An antibody Fv against an AlpA family transcriptional regulator

The binder covers a surface made largely of loops, with short stretches of helix alongside, on an AlpA family transcriptional regulator from Pseudomonadota. All structures and effects on binding described here come from computational prediction, not from experiment.

Target sequence: MQSQPVTLIRRVELQRRVGLSKSAIYDRLDPKSTRHDPSFPRPVSLGGGRAVGFLEHEVDAYIAALVEASRAAA

Starting design: VH: QVKLVQSGAEVKKPGASVKVSCKASGYGFTNAAYAWVRQAPGQGLEWIGEILRKFTGTNYAQKFQGRATMTADTSTSTVYMELSSLRSEDTAVYYCARYDRPRPSEEVWGQGTTVTVSS VL: DIQMTQSPSSLSASVGDRVTITCQASQDVMGYVNWYQQKPGKAPKLLIYYASKLASGVPSRFSGSGSGTDYTFTISSLQPEDIATYYCQQPYFTFATFGGGTKVEIK

Binder residues carry the prefix H: (heavy chain) or L: (light chain), and unprefixed residues belong to the target. Numbering is sequential along each chain. At the outset, the light chain lies over L29 to H36 and R42 to S45, while the heavy chain meets P38 to R42, H57, E58 and A61. Each mutant is made from, and compared with, the current lead, initially the starting design.

Combining H:G57N with L:F95H is predicted to be strongly deleterious. Beforehand, H:G57 in CDR-H2 only grazes H57, and L:F95 in CDR-L3 packs against V44. The mutant has no reliable pose, so its contacts cannot be read. Either the loss of glycine's flexibility or a more polar ring beside V44 could be responsible.

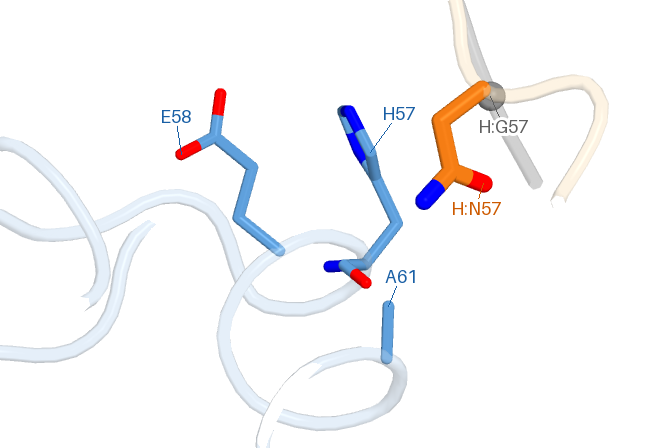
H:G57N near H57, E58 and A61, overlaid on the earlier pose, with the old side chain gray, the new one orange and target residues blue. Throughout, dashed lines are the polar contacts of just the one model drawn; the description keeps to bonds found in a majority of the models.

The pair H:P102R and L:S52D is predicted to be beneficial and becomes the current lead. In CDR-H3, the proline only brushes P38 and S39, whereas the long arginine packs against P38. L:Q27 also gains contact with G49. Neither serine nor aspartate at L:52 makes a steady contact in this comparison, and the credit cannot be divided between the substitutions.

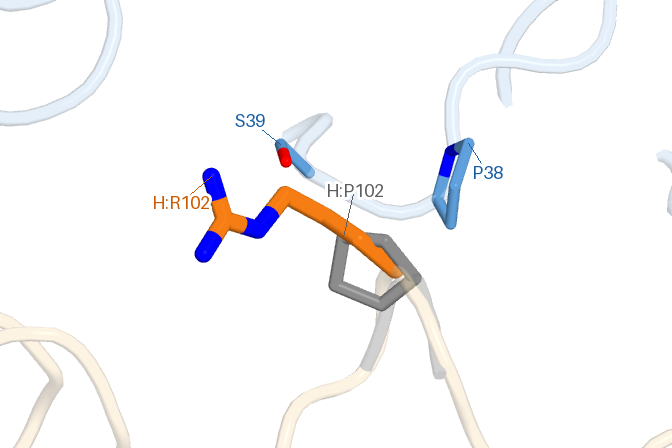
H:P102R beside P38 and S39.

For L:Y32I, the prediction is neutral, and the lead is unchanged. This CDR-L1 tyrosine hydrogen-bonds to H36 and the L29 backbone while packing against L29 and P31. Isoleucine keeps only the P31 contact. The contacts do not explain why so much can be lost at no apparent cost.

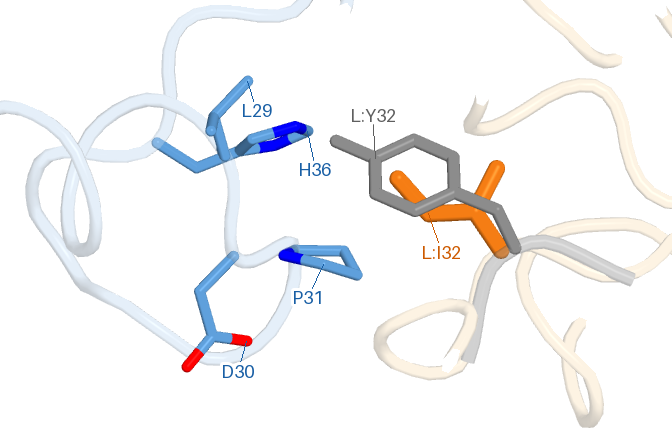
L:Y32I with L29, D30, P31 and H36.

H:T56A is predicted to be neutral and is not kept. The CDR-H2 threonine rests against A61, while the shorter alanine just skims A61 and H57. This small contact seems to contribute little.

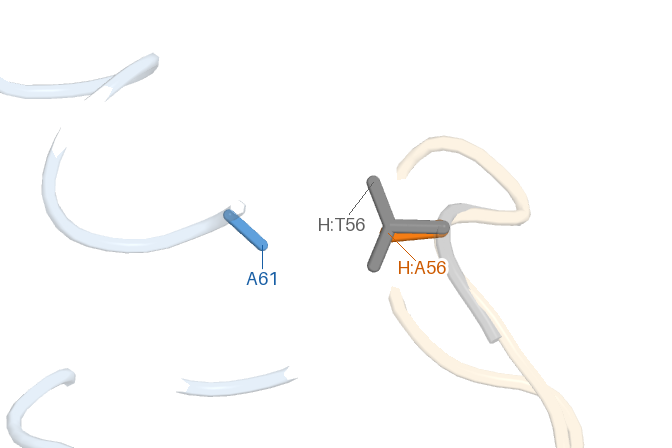
H:T56A next to A61.

Together, H:K54R, L:M30Y and L:Y92L are predicted to be deleterious. The arginine forms a salt bridge with E68 where lysine had no steady contact, and leucine preserves the packing against P43. However, tyrosine at L:30 gives up methionine's contact with D30 and hardly reaches P31, and L:Q27 loses G49. Poorer light-chain packing may outweigh the new salt bridge.

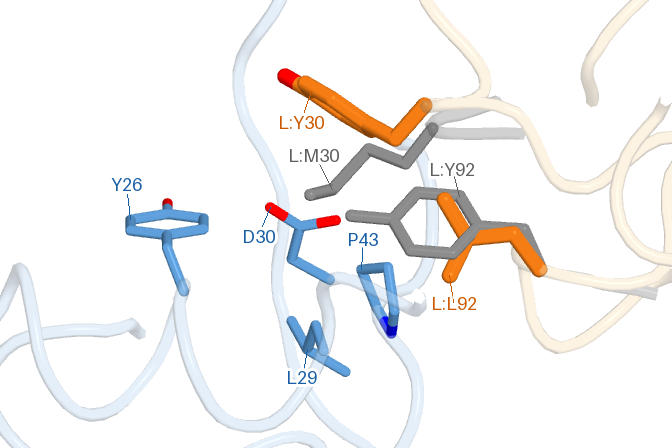
L:Y92L and L:M30Y among Y26, L29, D30 and P43.

On its own, L:Y92F is predicted to be beneficial, and it joins the lead. Both rings pack against P43, so the difference is a single hydroxyl. L:M30 gains contact with L29, while H:R102 loses P38. A plausible reading is that this nonpolar patch prefers a ring with no polar group to accommodate.

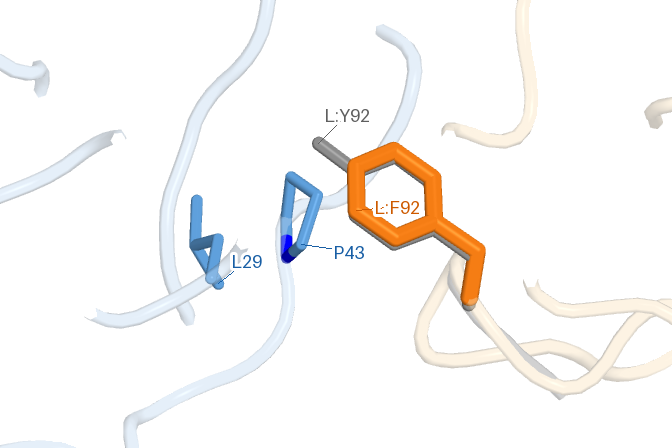
L:Y92F near L29 and P43.

The CDR-H2 mutant carrying H:I51V and H:L52V is predicted to be neutral, so the lead stays. H:51 has no steady target contact in either form. Shortening H:L52 reduces its packing against E58 to glancing contacts with E58 and R42, and H:T56 loses A61. Close packing against this helix appears dispensable.

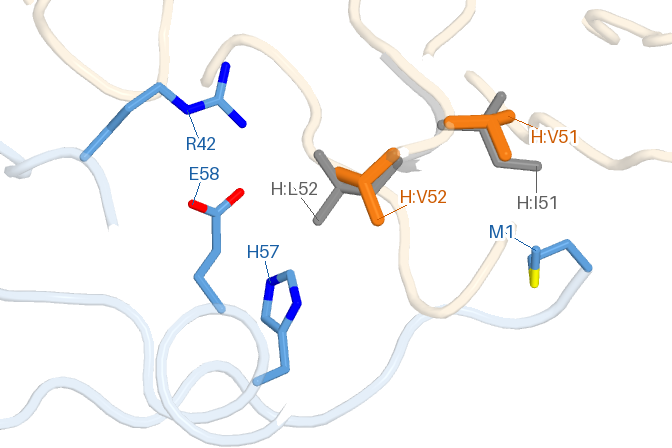
H:L52V and H:I51V with M1, R42, H57 and E58.

Pairing L:Y50N with L:F95M is predicted to be strongly deleterious. The CDR-L2 tyrosine lies against both P31 and H36, but asparagine reaches only P31. Methionine at L:95 fails to hold phenylalanine's contact with V44. Two broad aromatic surfaces disappear at once, and either loss could account for the result.

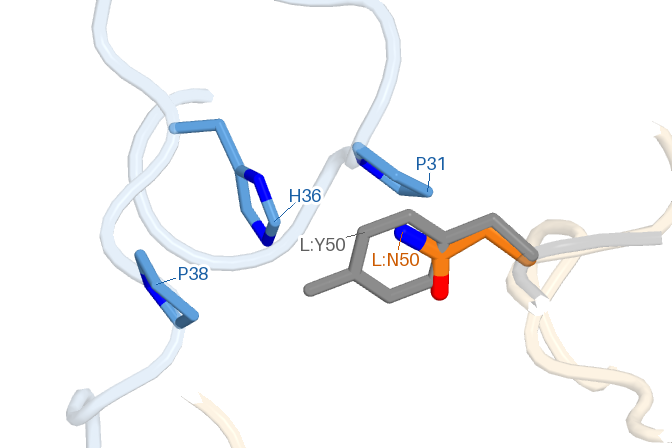
L:Y50N with P31, H36 and P38.

H:F55L with H:Y99H gives a neutral prediction and is set aside. Neither residue at H:55 engages the target steadily, and histidine at H:99 loses only a faint contact with R42. These rings have little interface role to give up.

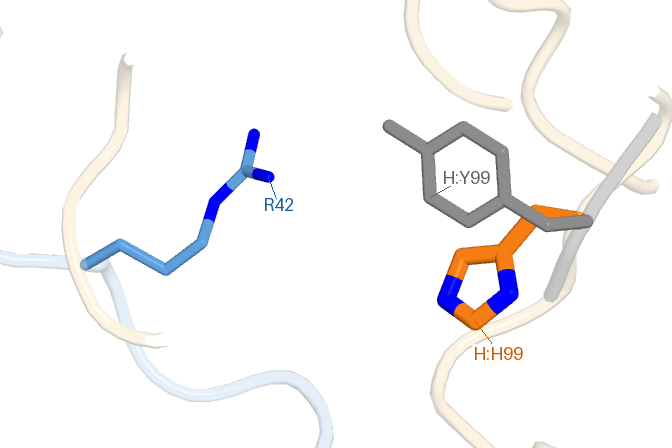
H:Y99H near R42.

L:Y32L is predicted to be strongly deleterious. Leucine retains P31 but loses the packing against L29 and both hydrogen bonds. Elsewhere, H:L52 loses E58 and H:R101 gains contact with P38. Isoleucine shed the same local contacts with a neutral result, so those losses alone are not an explanation. The different branching of the side chain may matter, as may the intervening L:Y92F.

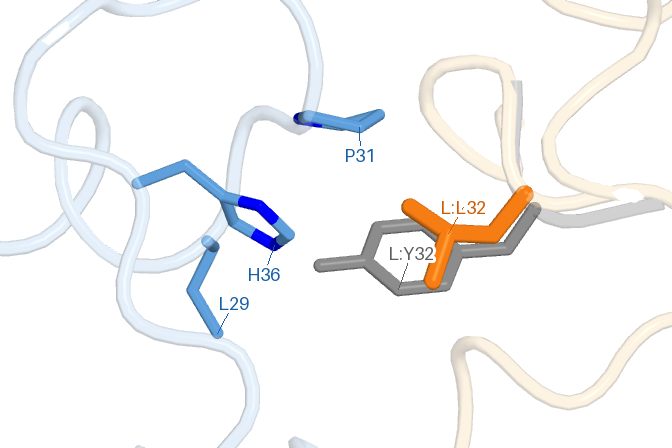
L:Y32L with L29, P31 and H36.

The triple mutant H:T30K, L:P91D and L:T94V is predicted to be beneficial and becomes the current lead. H:30 makes no steady contact before or after. Where proline scarcely reached R42, L:D91 forms a salt bridge and a backbone hydrogen bond with it. Valine at L:94 gives up threonine's side-chain hydrogen bonds to the R42 and P43 backbone, but keeps the main-chain bond to P43 and packs against V44 as well as L55.

The surroundings shift too. H:E50 loses its salt bridge with R42, L:Y32 now packs against that arginine, and H:R101 trades S39 and F40 for P38. A new charge partner for R42 and a nonpolar fit beside V44 are both reasonable sources of the gain, though neither is isolated.

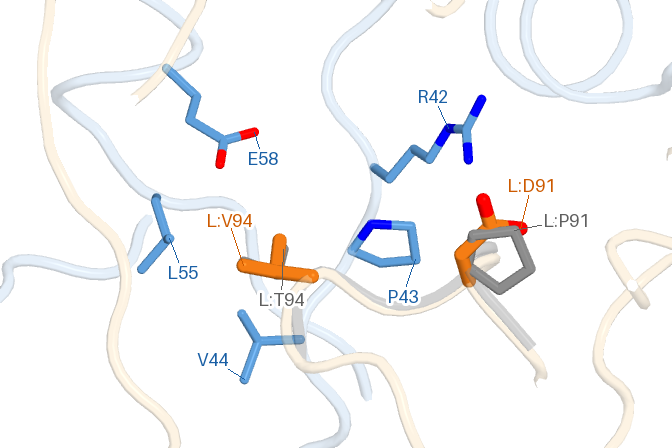
L:T94V and L:P91D with R42, P43, V44, L55 and E58.

Introducing L:F92W and L:V94Y is predicted to be strongly deleterious. Each larger ring keeps its predecessor's contacts, tryptophan with L29 and P43, and tyrosine with P43, V44 and L55. Yet L:F95 loses V44, L:M30 loses D30, and L:D52 loses a salt bridge that it makes with K32 in the current lead. The added bulk may push neighboring residues off the target.

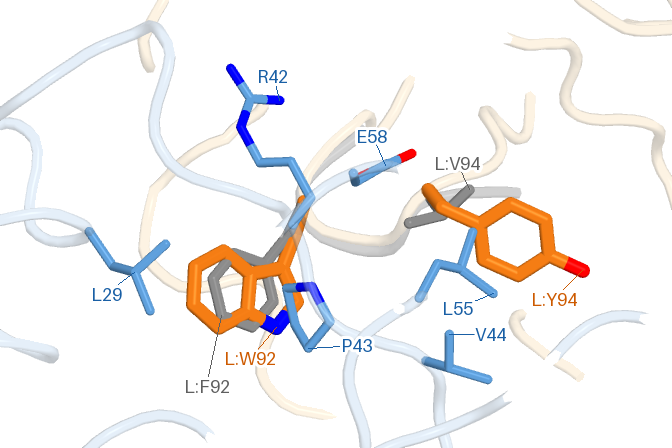
L:V94Y and L:F92W with L29, R42, P43, V44, L55 and E58.

For L:Y32D, the predicted effect is strongly deleterious. The tyrosine now packs against L29, P31 and R42 while making its two hydrogen bonds, and with aspartate the complex has no dependable pose. A short, charged side chain is probably ill suited to the largely nonpolar surface of L29 and P31.

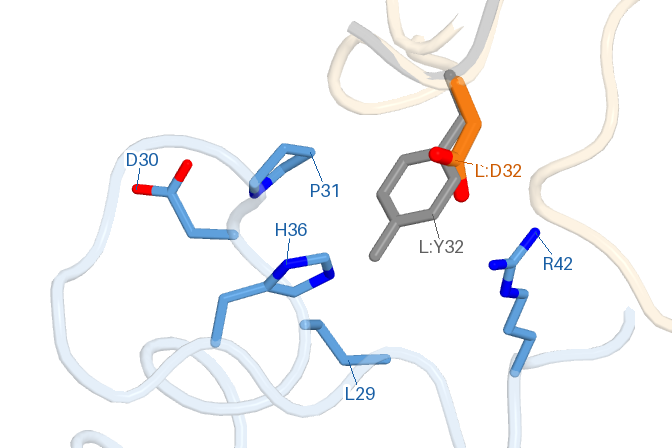
L:Y32D overlaid on the earlier pose, with L29, D30, P31, H36 and R42.

L:D91T combined with L:V94L is predicted to be deleterious. Threonine still hydrogen-bonds to R42 but cannot form the salt bridge. Leucine keeps valine's contacts and adds R42, while L:F93 and L:F95 both lose V44. The cost could come from the missing charge, from crowding by leucine, or from both.

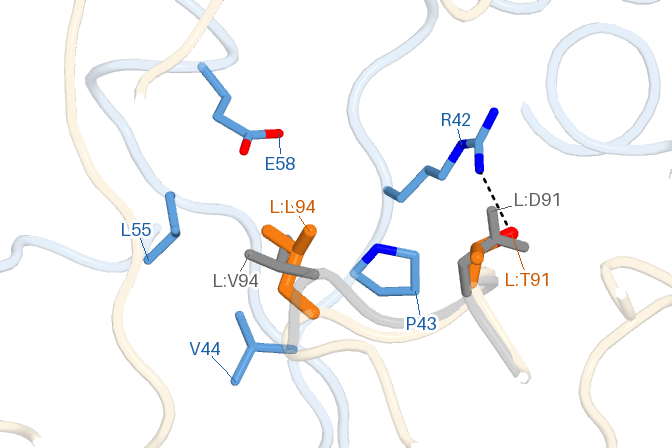
L:V94L and L:D91T with R42, P43, V44, L55 and E58.

A neutral effect is predicted for H:T58I, which is not kept. Threonine only grazes H57, and isoleucine adds an equally faint contact with M1. This CDR-H2 position seems too peripheral for extra nonpolar surface to help.

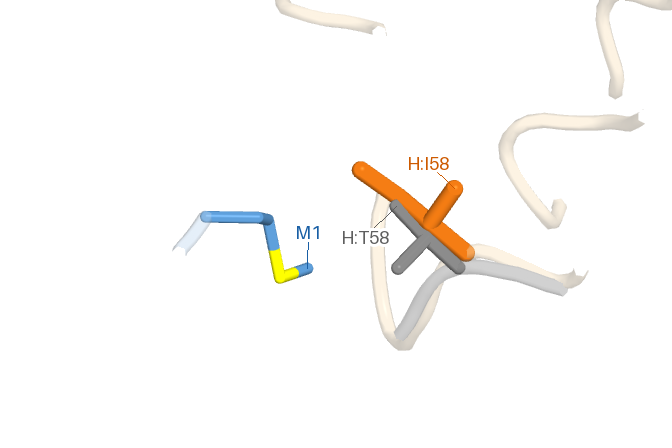
H:T58I near M1.

H:R101T together with L:F95E is predicted to be strongly deleterious. In the lead, H:R101 packs against P38 and R42 despite sharing the latter's charge, and L:F95 covers V44. No trustworthy pose emerges for the mutant. Threonine may be too short to replace the arginine, and glutamate would put a charge against a nonpolar side chain.

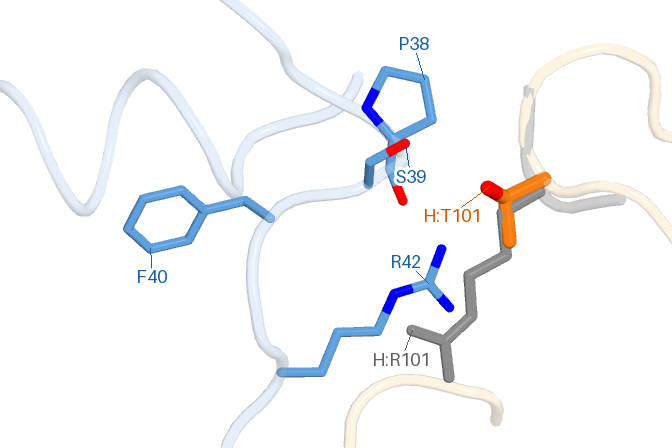
H:R101T overlaid on the earlier pose, with P38, S39, F40 and R42.

The best design overall carries H:T30K, H:P102R, L:S52D, L:P91D, L:Y92F and L:T94V. It is predicted to be a large improvement on the start, and its interface is modelled with confidence.

Final design: VH: QVKLVQSGAEVKKPGASVKVSCKASGYGFKNAAYAWVRQAPGQGLEWIGEILRKFTGTNYAQKFQGRATMTADTSTSTVYMELSSLRSEDTAVYYCARYDRRRPSEEVWGQGTTVTVSS VL: DIQMTQSPSSLSASVGDRVTITCQASQDVMGYVNWYQQKPGKAPKLLIYYADKLASGVPSRFSGSGSGTDYTFTISSLQPEDIATYYCQQDFFVFATFGGGTKVEIK

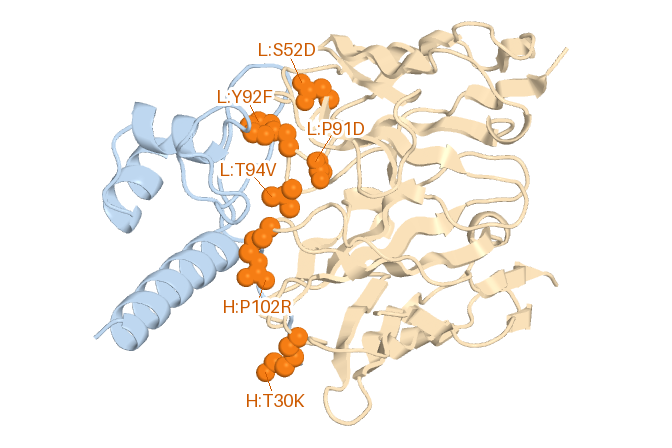
The final complex, with the target pale blue, the binder pale orange and side chains that differ from the start shown as orange spheres.

The predictions favor an interface centered on CDR-L3 against R42, P43, V44 and L55. That means an aspartate at L:91 to pair with R42, phenylalanine at L:92 against L29 and P43, and a compact valine at L:94 that retains the main-chain bond to P43. Phenylalanine is the safest choice at L:95, since every mutant replacing it fares much worse, although each carries a second substitution. Around P31 and H36, the predictions support keeping tyrosine at L:32 and L:50, even though isoleucine at L:32 is tolerated in one background. L:D52 offers a charge partner for K32, and H:R101 supplies a long side chain against P38.

The changes to avoid are leucine or aspartate at L:32, added bulk across L:92 and L:94, and combinations that pull the CDR-L3 rings away from V44. Modest changes in CDR-H2 packing near H57, E58 and A61 are predicted to make little difference.